# A minibinder for the Boloprevirus coat protein

The target was the coat protein of Boloprevirus.

Target sequence: MITNMSNVVLPDAAATPVNQTFTPASRVAENTARWLSKPASGSLLGAKALQLSIREPADPESGVYREVVTLAVPKLDTSVPNAPKVIGIGRAKTEYIFPASFTTQEKKDLVKMHEQSMLLGSATSLGDNIVDGSLPY

Starting binder: SWYSIFLFKVLYKAFQSALEKNDKDEMKALLASSNIVIADAVQASVSDDDSEEEEEEFDKTLDALQDAMREAHKALSQ

Backbone model:
Amino acid sequence: MITNMSNVVLPDAAATPVNQTFTPASRVAENTARWLSKPASGSLLGAKALQLSIREPADPESGVYREVVTLAVPKLDTSVPNAPKVIGIGRAKTEYIFPASFTTQEKKDLVKMHEQSMLLGSATSLGDNIVDGSLPY
Amino acid sequence: SWYSIFLFKVLYKAFQSALEKNDKDEMKALLASSNIVIADAVQASVSDDDSEEEEEEFDKTLDALQDAMREAHKALSQ
């Protein structure tokens, strides 16, 4: 559990995975934390942004908690000197909707099953289907 | 967001005006501010509420602004 704003280190999917370090940024809203991973060149336009948002229900006894993780990954064209251009943004968004009635264990099970459904290189997961844009038969 | 789209359009028009006038001081100022605006917008480009139409318009207007920025860079490098 991340309790204080500290670095988040996430490996990529390179053949030898490369750790991507996301360092804390200014809080963007009361309920939203942001981390940034800047490329070695230091270009601000190329920074990856990781966010966690937590939305509590108005009625904690009967509503839902909405907990969202987002990742924005820009792609730069640096072929023109001194004029980098963002030519695309990879966007990932995960929203967990927990009924107020969920126990901690039920939340953990939901998060775990969802995490495991996205594994790359597994015949029993959907990660490769997502990358290839393919539905199973 | 629609706010980012609005800012991109405003900056695009400002670049077109500066380019028509060959106002190099204004081009430099706009480049500096546009880089900050774009970086902030990219970092916040995933939202709970954004529609597919918002995302498409975001990408379109960002592309247009950055093309104008490249024209300004070219004009300044003469």
């Amino acid at each position: 559990m991340i309790t204080n704003m500290s670095n988040v280190v996430l490996p990529d999917a390179a053949a030898t995975p490369v750790n991507q370090t996301f360092t804390p940024a200014s809080r963007v809203a009361e309920n939203t934390a942001r981390w940034l991973s800047k490329p070695a060149s230091g270009s601000l336009l190329g920074a990856k942004a990781l966010q966690l948002s937590i939305r509590e229900p108005a009625d904690p006894e009967s509503g839902v908690y909405r907990e969202v993780v987002t990742l924005a990954v820009p792609k730069l064209d640096t072929s023109v000197p001194n004029a980098p251009k963002v030519i695309g943004i990879g966007r990932a968004k995960t929203e967990y909707i927990f009924p107020a009635s969920f126990t901690t264990q039920e939340k953990k099970d939901l998060v775990k099953m969802h995490e495991q459904s996205m594994l790359l290189g597994s015949a029993t997961s959907l990660g490769d289907n997502i990358v290839d844009g393919s539905l199973p038969y | 967001s629609w706010y980012s789209i609005f800012l991109f359009k405003v900056l695009y028009k400002a670049f077109q005006s500066a380019l028509e006038k060959n106002d190099k001081d204004e081009m430099k100022a706009l480049l500096a501010s546009s880089n900050i605006v774009i970086a902030d917008a990219v970092q916040a480009s995933v939202s709970d509420d954004d529609s597919e139409e918002e995302e498409e318009e975001f990408d379109k207007t960002l592309d247009a602004l950055q093309d104008a920025m490249r024209e300004a860079h070219k004009a300044l490098s003469q």

All structures and outcomes here were computed, with each effect inferred by comparing predicted interfaces, and none was measured.

## The binder's loop and flanking helices

The first variant changed the binder's Ala39 to Lys, Ala44 to Leu, Asp48 to Asn and Asp63 to Glu. The change seemed to hurt predicted binding. Asp48, in the loop between helices 2 and 3, had formed a salt bridge with target Arg55, which neutral Asn cannot do. The variant could not be placed reliably, however, so the cause stayed uncertain.

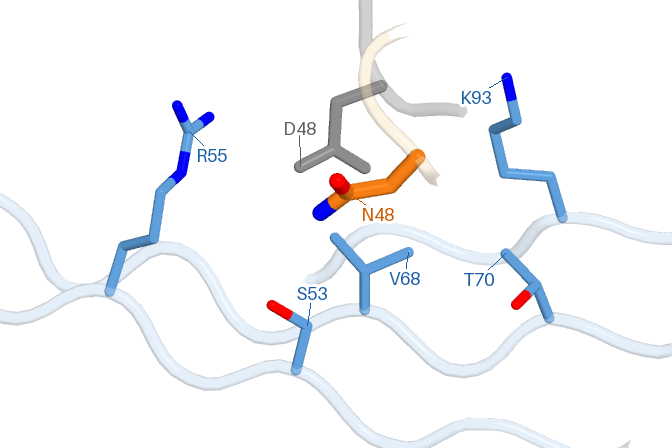
Asp48 to Asn near target Arg55 and Lys93, with the old side chain gray, the new one orange and target residues blue. Throughout, dashed lines are the polar contacts of just the one model drawn; the description keeps to bonds found in a majority of the models.

With Ala39 to Val, Asp48 to Pro, Glu55 to Asp and Asp63 to Lys, the predicted interaction suffered badly. No dependable complex emerged. Asp63 in helix 3 had paired with target Lys85, so charge repulsion was one possible cause.

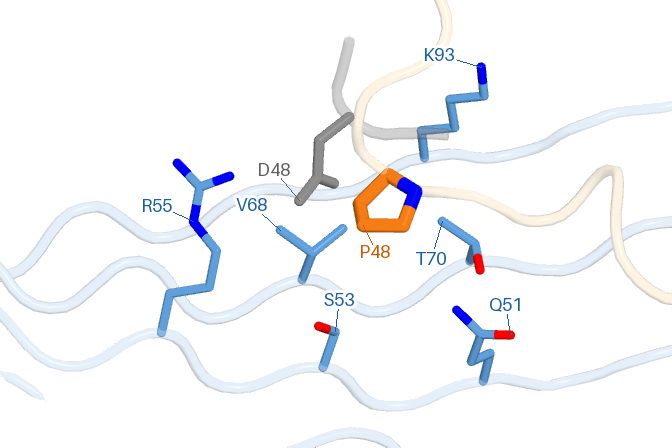
Asp48 to Pro near target Arg55, Val68 and Lys93.

Relative to the parent, still the starting design, Asn35 to Thr, Gln43 to Phe, Asp48 to Ser and Arg70 to Lys made a far poorer predicted binder. Its position was unresolved. Gln43 had rested against target Leu36 and Ala49, while Arg70 had paired with target Asp77 and hydrogen-bonded to the backbone of target Asp77 and Ala83. Lys keeps the charge but lacks the branched group that supports such a network.

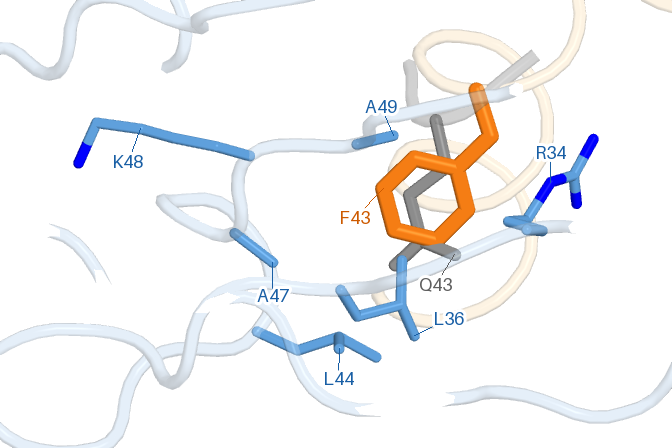
Gln43 to Phe near target Arg34, Leu36 and Ala49.

## The surface around target Arg91

Glu55 to Tyr seemed to help modelled binding and was carried forward. The Glu in helix 3 had made no lasting contact, whereas Tyr lay against target Arg91, probably because an aromatic ring suits arginine's long, flat-ended side chain. The binder's Ser45 also gained a backbone hydrogen bond to that arginine, and its Phe58 and Leu62 met target Ile89 and Val86.

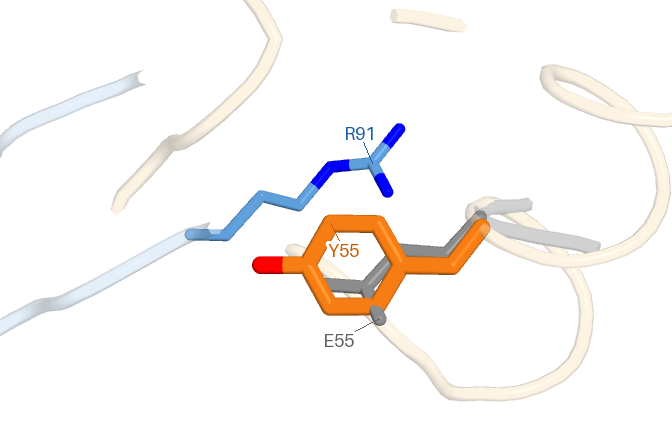
Glu55 to Tyr beside target Arg91.

With Glu26 to Ala, Val46 to Ala, Ser47 to Asn and Asp48 to Pro, the predicted interaction benefited, and this variant became the parent. Ala46 still touched target Thr70 and Arg91, and Pro48 met target Val68. Positions 47 and 48 lost their backbone hydrogen bonds to target Lys93, but Tyr55 now bonded to it, and the binder's Asp49 took over the salt bridge with target Arg55. Position 26 remained out of contact. The loop appeared to have resettled, though no substitution could be credited individually.

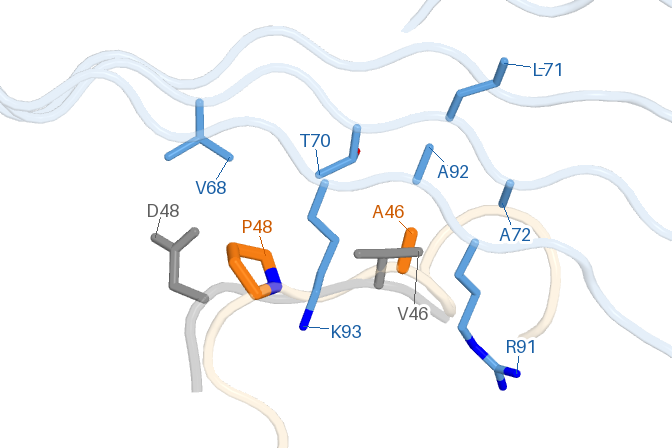
Val46 to Ala and Asp48 to Pro near target Val68, Thr70, Arg91 and Lys93.

Compared with this parent, Val42 to Met, Ala46 to Tyr, Asp59 to Tyr and Asp63 to Tyr gave a much weaker predicted binder, with no trustworthy placement. Val42 had sat against target Pro74, Val86 and Ile89, and the aspartates had paired with target Arg91 and Lys85. Both crowding and lost charge were plausible causes.

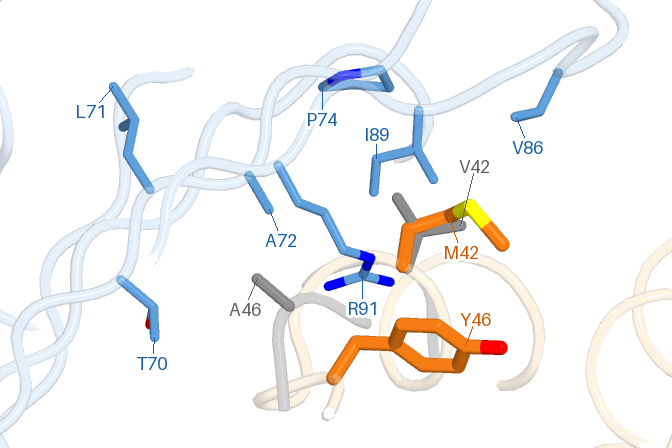
Val42 to Met and Ala46 to Tyr near target Ala72, Pro74, Ile89 and Arg91.

Ala39 to Val, Ser45 to Ala, Ala46 to Glu and Phe58 to Ser seemed to hurt predicted binding severely. The arrangement of the complex was uncertain. Ser could hardly cover target Ile89 as Phe58 had, and Glu46 brought a long, charged side chain to a site that had held small nonpolar ones.

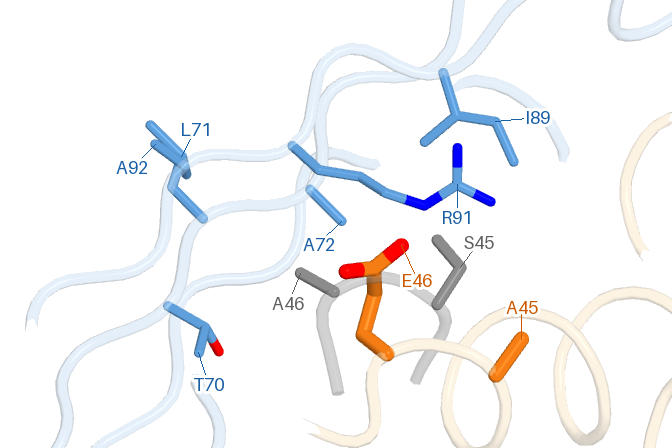
Ala46 to Glu and Ser45 to Ala, laid onto the parent's pose, near target Thr70, Ile89 and Arg91.

## Helix 2 and the end of helix 3

With Ala39 to Pro, the modelled interaction suffered greatly. Ala39 had touched target Leu44 from within helix 2, and the variant found no reliable fit. Proline lacks the backbone NH that a helix needs, so it probably distorted this segment.

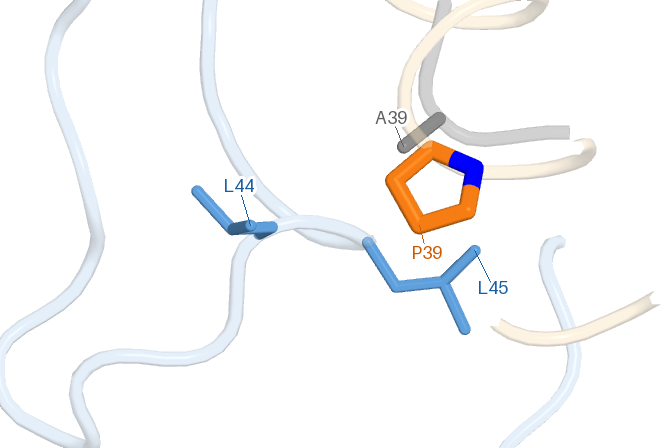
Ala39 to Pro beside target Leu44 and Leu45.

Relative to the parent, His73 to Val made a poorer predicted binder. Both side chains touched target Ala83, near the end of the binder's helix 3. Farther away, the binder's Gln43 lost contact with target Arg34 and Ala49, and loop contacts shifted. These changes did not clearly explain the result.

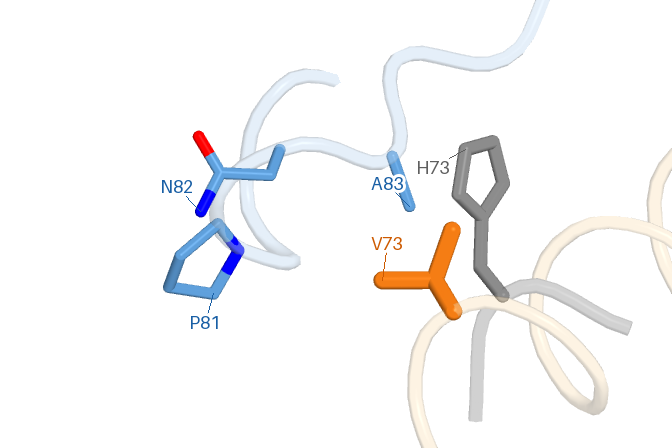
His73 to Val near target Asn82 and Ala83.

Ala39 to Val, on its own, seemed to help predicted binding and was kept. Val reached target Leu45 as well as Leu44, suggesting that a little more hydrocarbon suited this leucine pair. The binder's Ser45, Ala46 and Pro48 gained contacts with target Ile89, Ala72 and Thr70, respectively, although Gln43 lost its hydrogen bond to target Arg34. Earlier setbacks that included Val39 therefore probably arose from the accompanying substitutions.

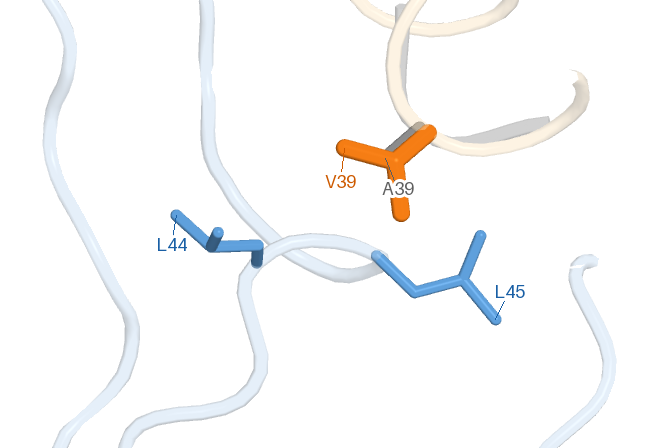
Ala39 to Val beside target Leu44 and Leu45.

## Charged positions along the interface

With Ala46 to Leu, Asp49 to Pro, Asp67 to Glu and Arg70 to Leu, the predicted interaction suffered heavily. The binder had no well-defined position. Pro49 could not replace the salt bridge to target Arg55, nor Leu70 the polar network around target Asp77, and Leu46 may have crowded target Ala72.

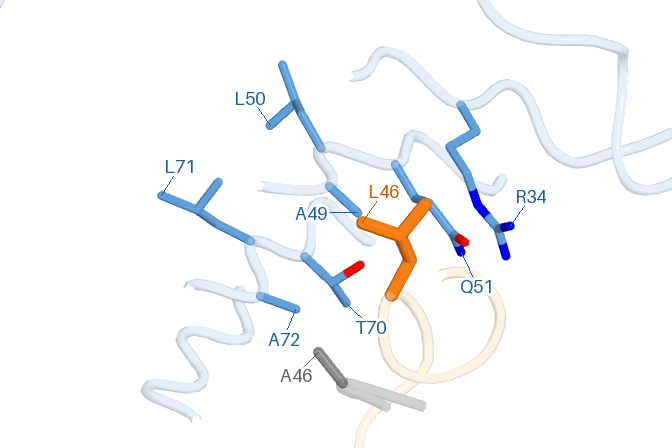
Ala46 to Leu, laid onto the parent's pose, near target Gln51, Thr70 and Ala72.

Against the parent, Asp25 to Lys, Asp40 to Glu, Ala44 to Gly and Ser77 to Asn made a better predicted binder, and all were carried forward. Asp40 had lacked a steady partner, but the longer Glu formed a salt bridge with target Arg34, to which the binder's Gln43 also bonded again. Position 44 still only grazed the target, and positions 25 and 77 stayed clear. Glu40 was the likeliest contributor, but was not tested alone.

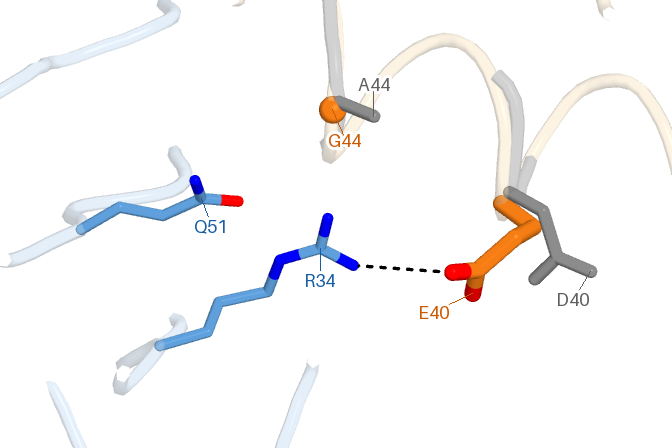
Ala44 to Gly and Asp40 to Glu near target Arg34 and Gln51.

Glu40 to Arg, Pro48 to Tyr, Asp67 to Trp and His73 to Glu seemed to hurt modelled binding greatly. No credible complex was predicted. Arg40 put a positive charge where Glu had paired with target Arg34, Trp67 removed an acidic partner of target Lys85, and Tyr48 added bulk where Pro had fitted against target Val68 and Thr70.

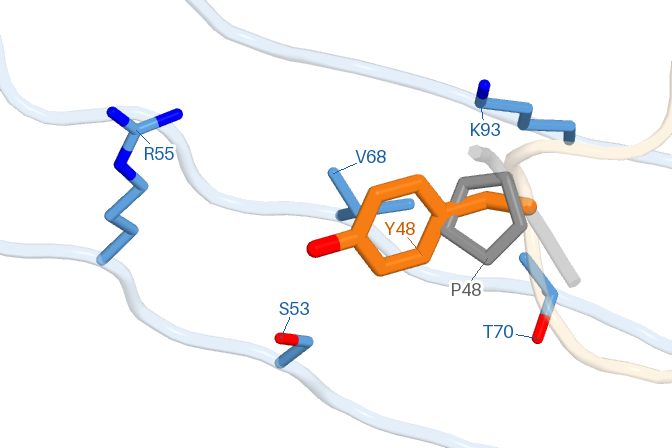
Pro48 to Tyr near target Arg55, Val68 and Thr70.

## The loop and its neighbours

With Ala46 to Ser, Pro48 to Gly, Tyr55 to Trp and Asp63 to Glu, the predicted interaction suffered sharply. Gly48 made a backbone hydrogen bond to target Lys93 but gave up proline's nonpolar contacts, and the binder's Asp49 lost target Arg55. Trp55 only brushed target Arg91, and Glu63 no longer formed a salt bridge with target Lys85. Keeping aromatic or acidic character had not preserved these contacts.

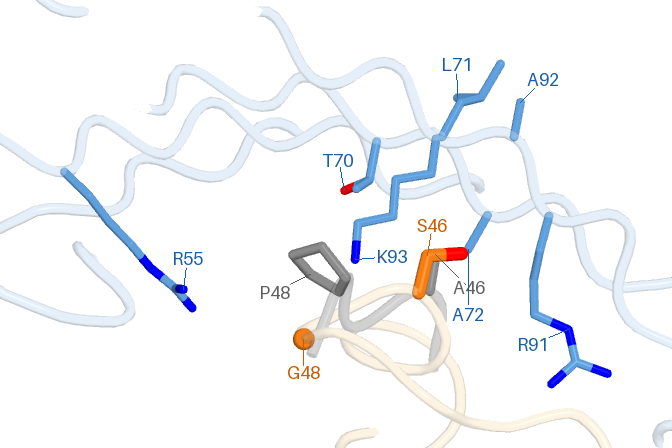
Ala46 to Ser and Pro48 to Gly near target Thr70, Arg91 and Lys93.

Relative to the parent, Glu40 to Lys, Val42 to Ile, Ser45 to Asn and Asp50 to Thr made a far poorer predicted binder. Lys40 had no steady partner, and the binder's Gln43 also lost its bond to target Arg34. Ile42 and Asn45 both lost contact with target Ile89, while Thr50 stayed clear of the target. The binder's Ala46 moved from target Ala72 and Arg91 toward target Ala49 and Gln51, suggesting that the loop had slipped.

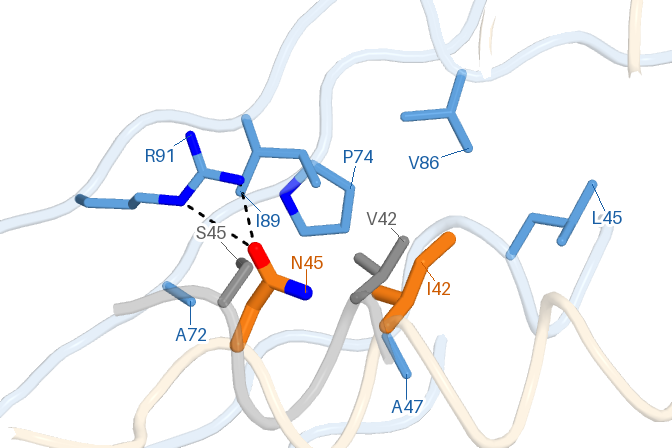
Val42 to Ile and Ser45 to Asn near target Pro74, Val86, Ile89 and Arg91.

Ser45 to Glu, Asp49 to Glu, Tyr55 to Trp and Arg70 to Leu seemed to do great harm to predicted binding. The placement was again unreliable. Glu45 introduced charge where Ser had touched nonpolar target Ile89, Trp55 lacked tyrosine's hydroxyl for bonding to target Lys93, and Leu70 could not pair with target Asp77.

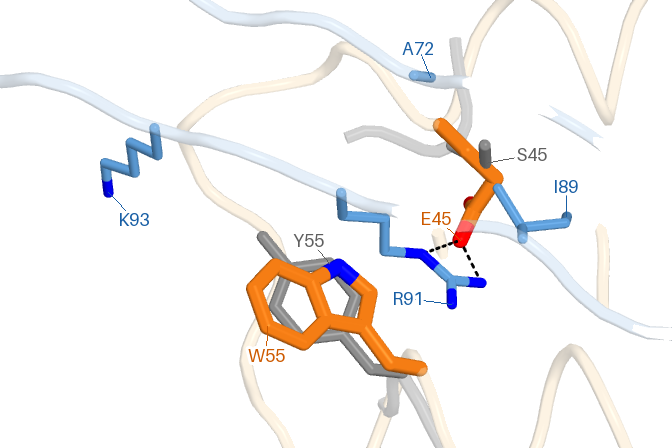
Ser45 to Glu and Tyr55 to Trp near target Ile89, Arg91 and Lys93.

With Glu40 to Asp, Ala46 to Val, Tyr55 to Asp and Asp63 to His, the modelled interaction suffered severely, and no convincing complex formed. Asp40 and Val46 had both been tolerated in the starting design. That cast more suspicion on losing the ring against target Arg91 or the acid facing target Lys85.

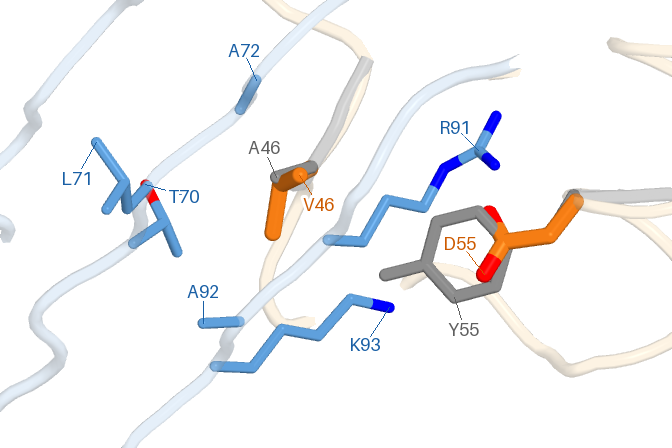
Ala46 to Val and Tyr55 to Asp near target Ala72, Arg91 and Lys93.

Compared with the parent, Asn47 to Tyr made a weaker predicted binder. Both side chains only skimmed target Lys93, so the ring gained nothing visible, and the contacts left the decline unexplained.

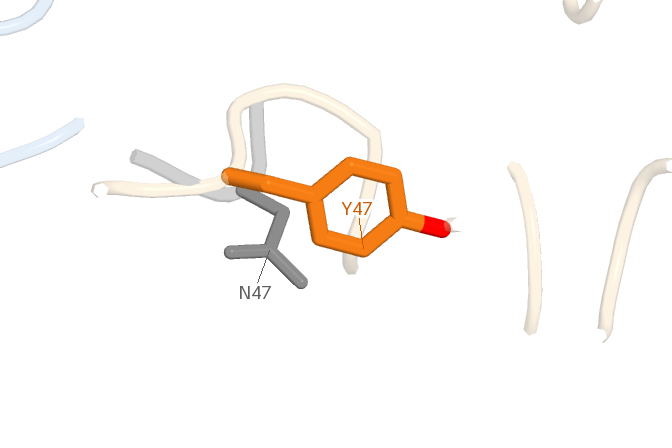
Asn47 to Tyr, with no target residue close enough to be drawn.

## What the target wants from a binder

The best design carried Lys25, Ala26, Val39, Glu40, Gly44, Ala46, Asn47, Pro48, Tyr55 and Asn77. It was predicted to bind far better than the start, with a confidently modelled interface.

Final binder: SWYSIFLFKVLYKAFQSALEKNDKKAMKALLASSNIVIVEAVQGSANPDDSEEEYEEFDKTLDALQDAMREAHKALNQ

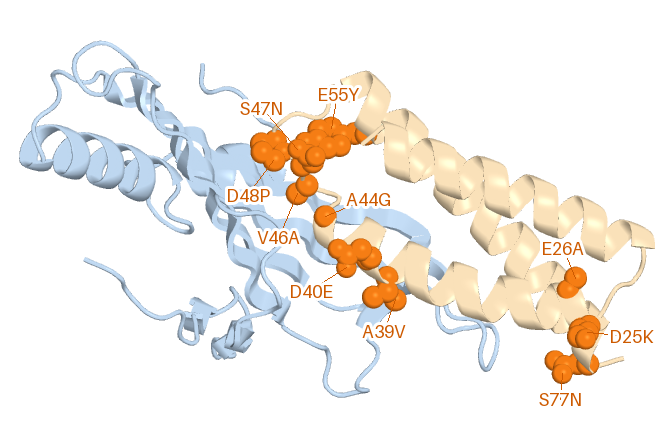
The final complex, with the target pale blue, the binder pale orange and side chains that differ from the start as orange spheres.

The predictions favored compact nonpolar side chains on helix 2, with Val39 against target Leu44 and Leu45, and Val42 against target Pro74 and Ile89. In the loop, they favored small Ser45 and Ala46 beside target Arg91, and Pro48 over target Val68 and Thr70. On helix 3, Tyr55 lay against target Arg91 and Lys93, Phe58 and Leu62 covered target Ile89 and Val86, and His73 met target Ala83. Tyr55 and Val39 were the gains shown by single substitutions.

The favored design also matched the target's positive charges with acids: Glu40 for target Arg34, Asp49 for target Arg55, Asp59 for target Arg91, and Asp63 and Asp67 for target Lys85. The binder's Gln43, Gln66 and Arg70 added polar links to target Arg34, the target Val86 backbone and target Asp77, respectively.

The predictions argued directly against Pro39, Tyr47 and Val73. Less certainly, because the substitutions came in groups, they disfavored bulky residues at binder positions 45 and 46, positive charge at 40 or 63, and replacing Tyr55 or Arg70.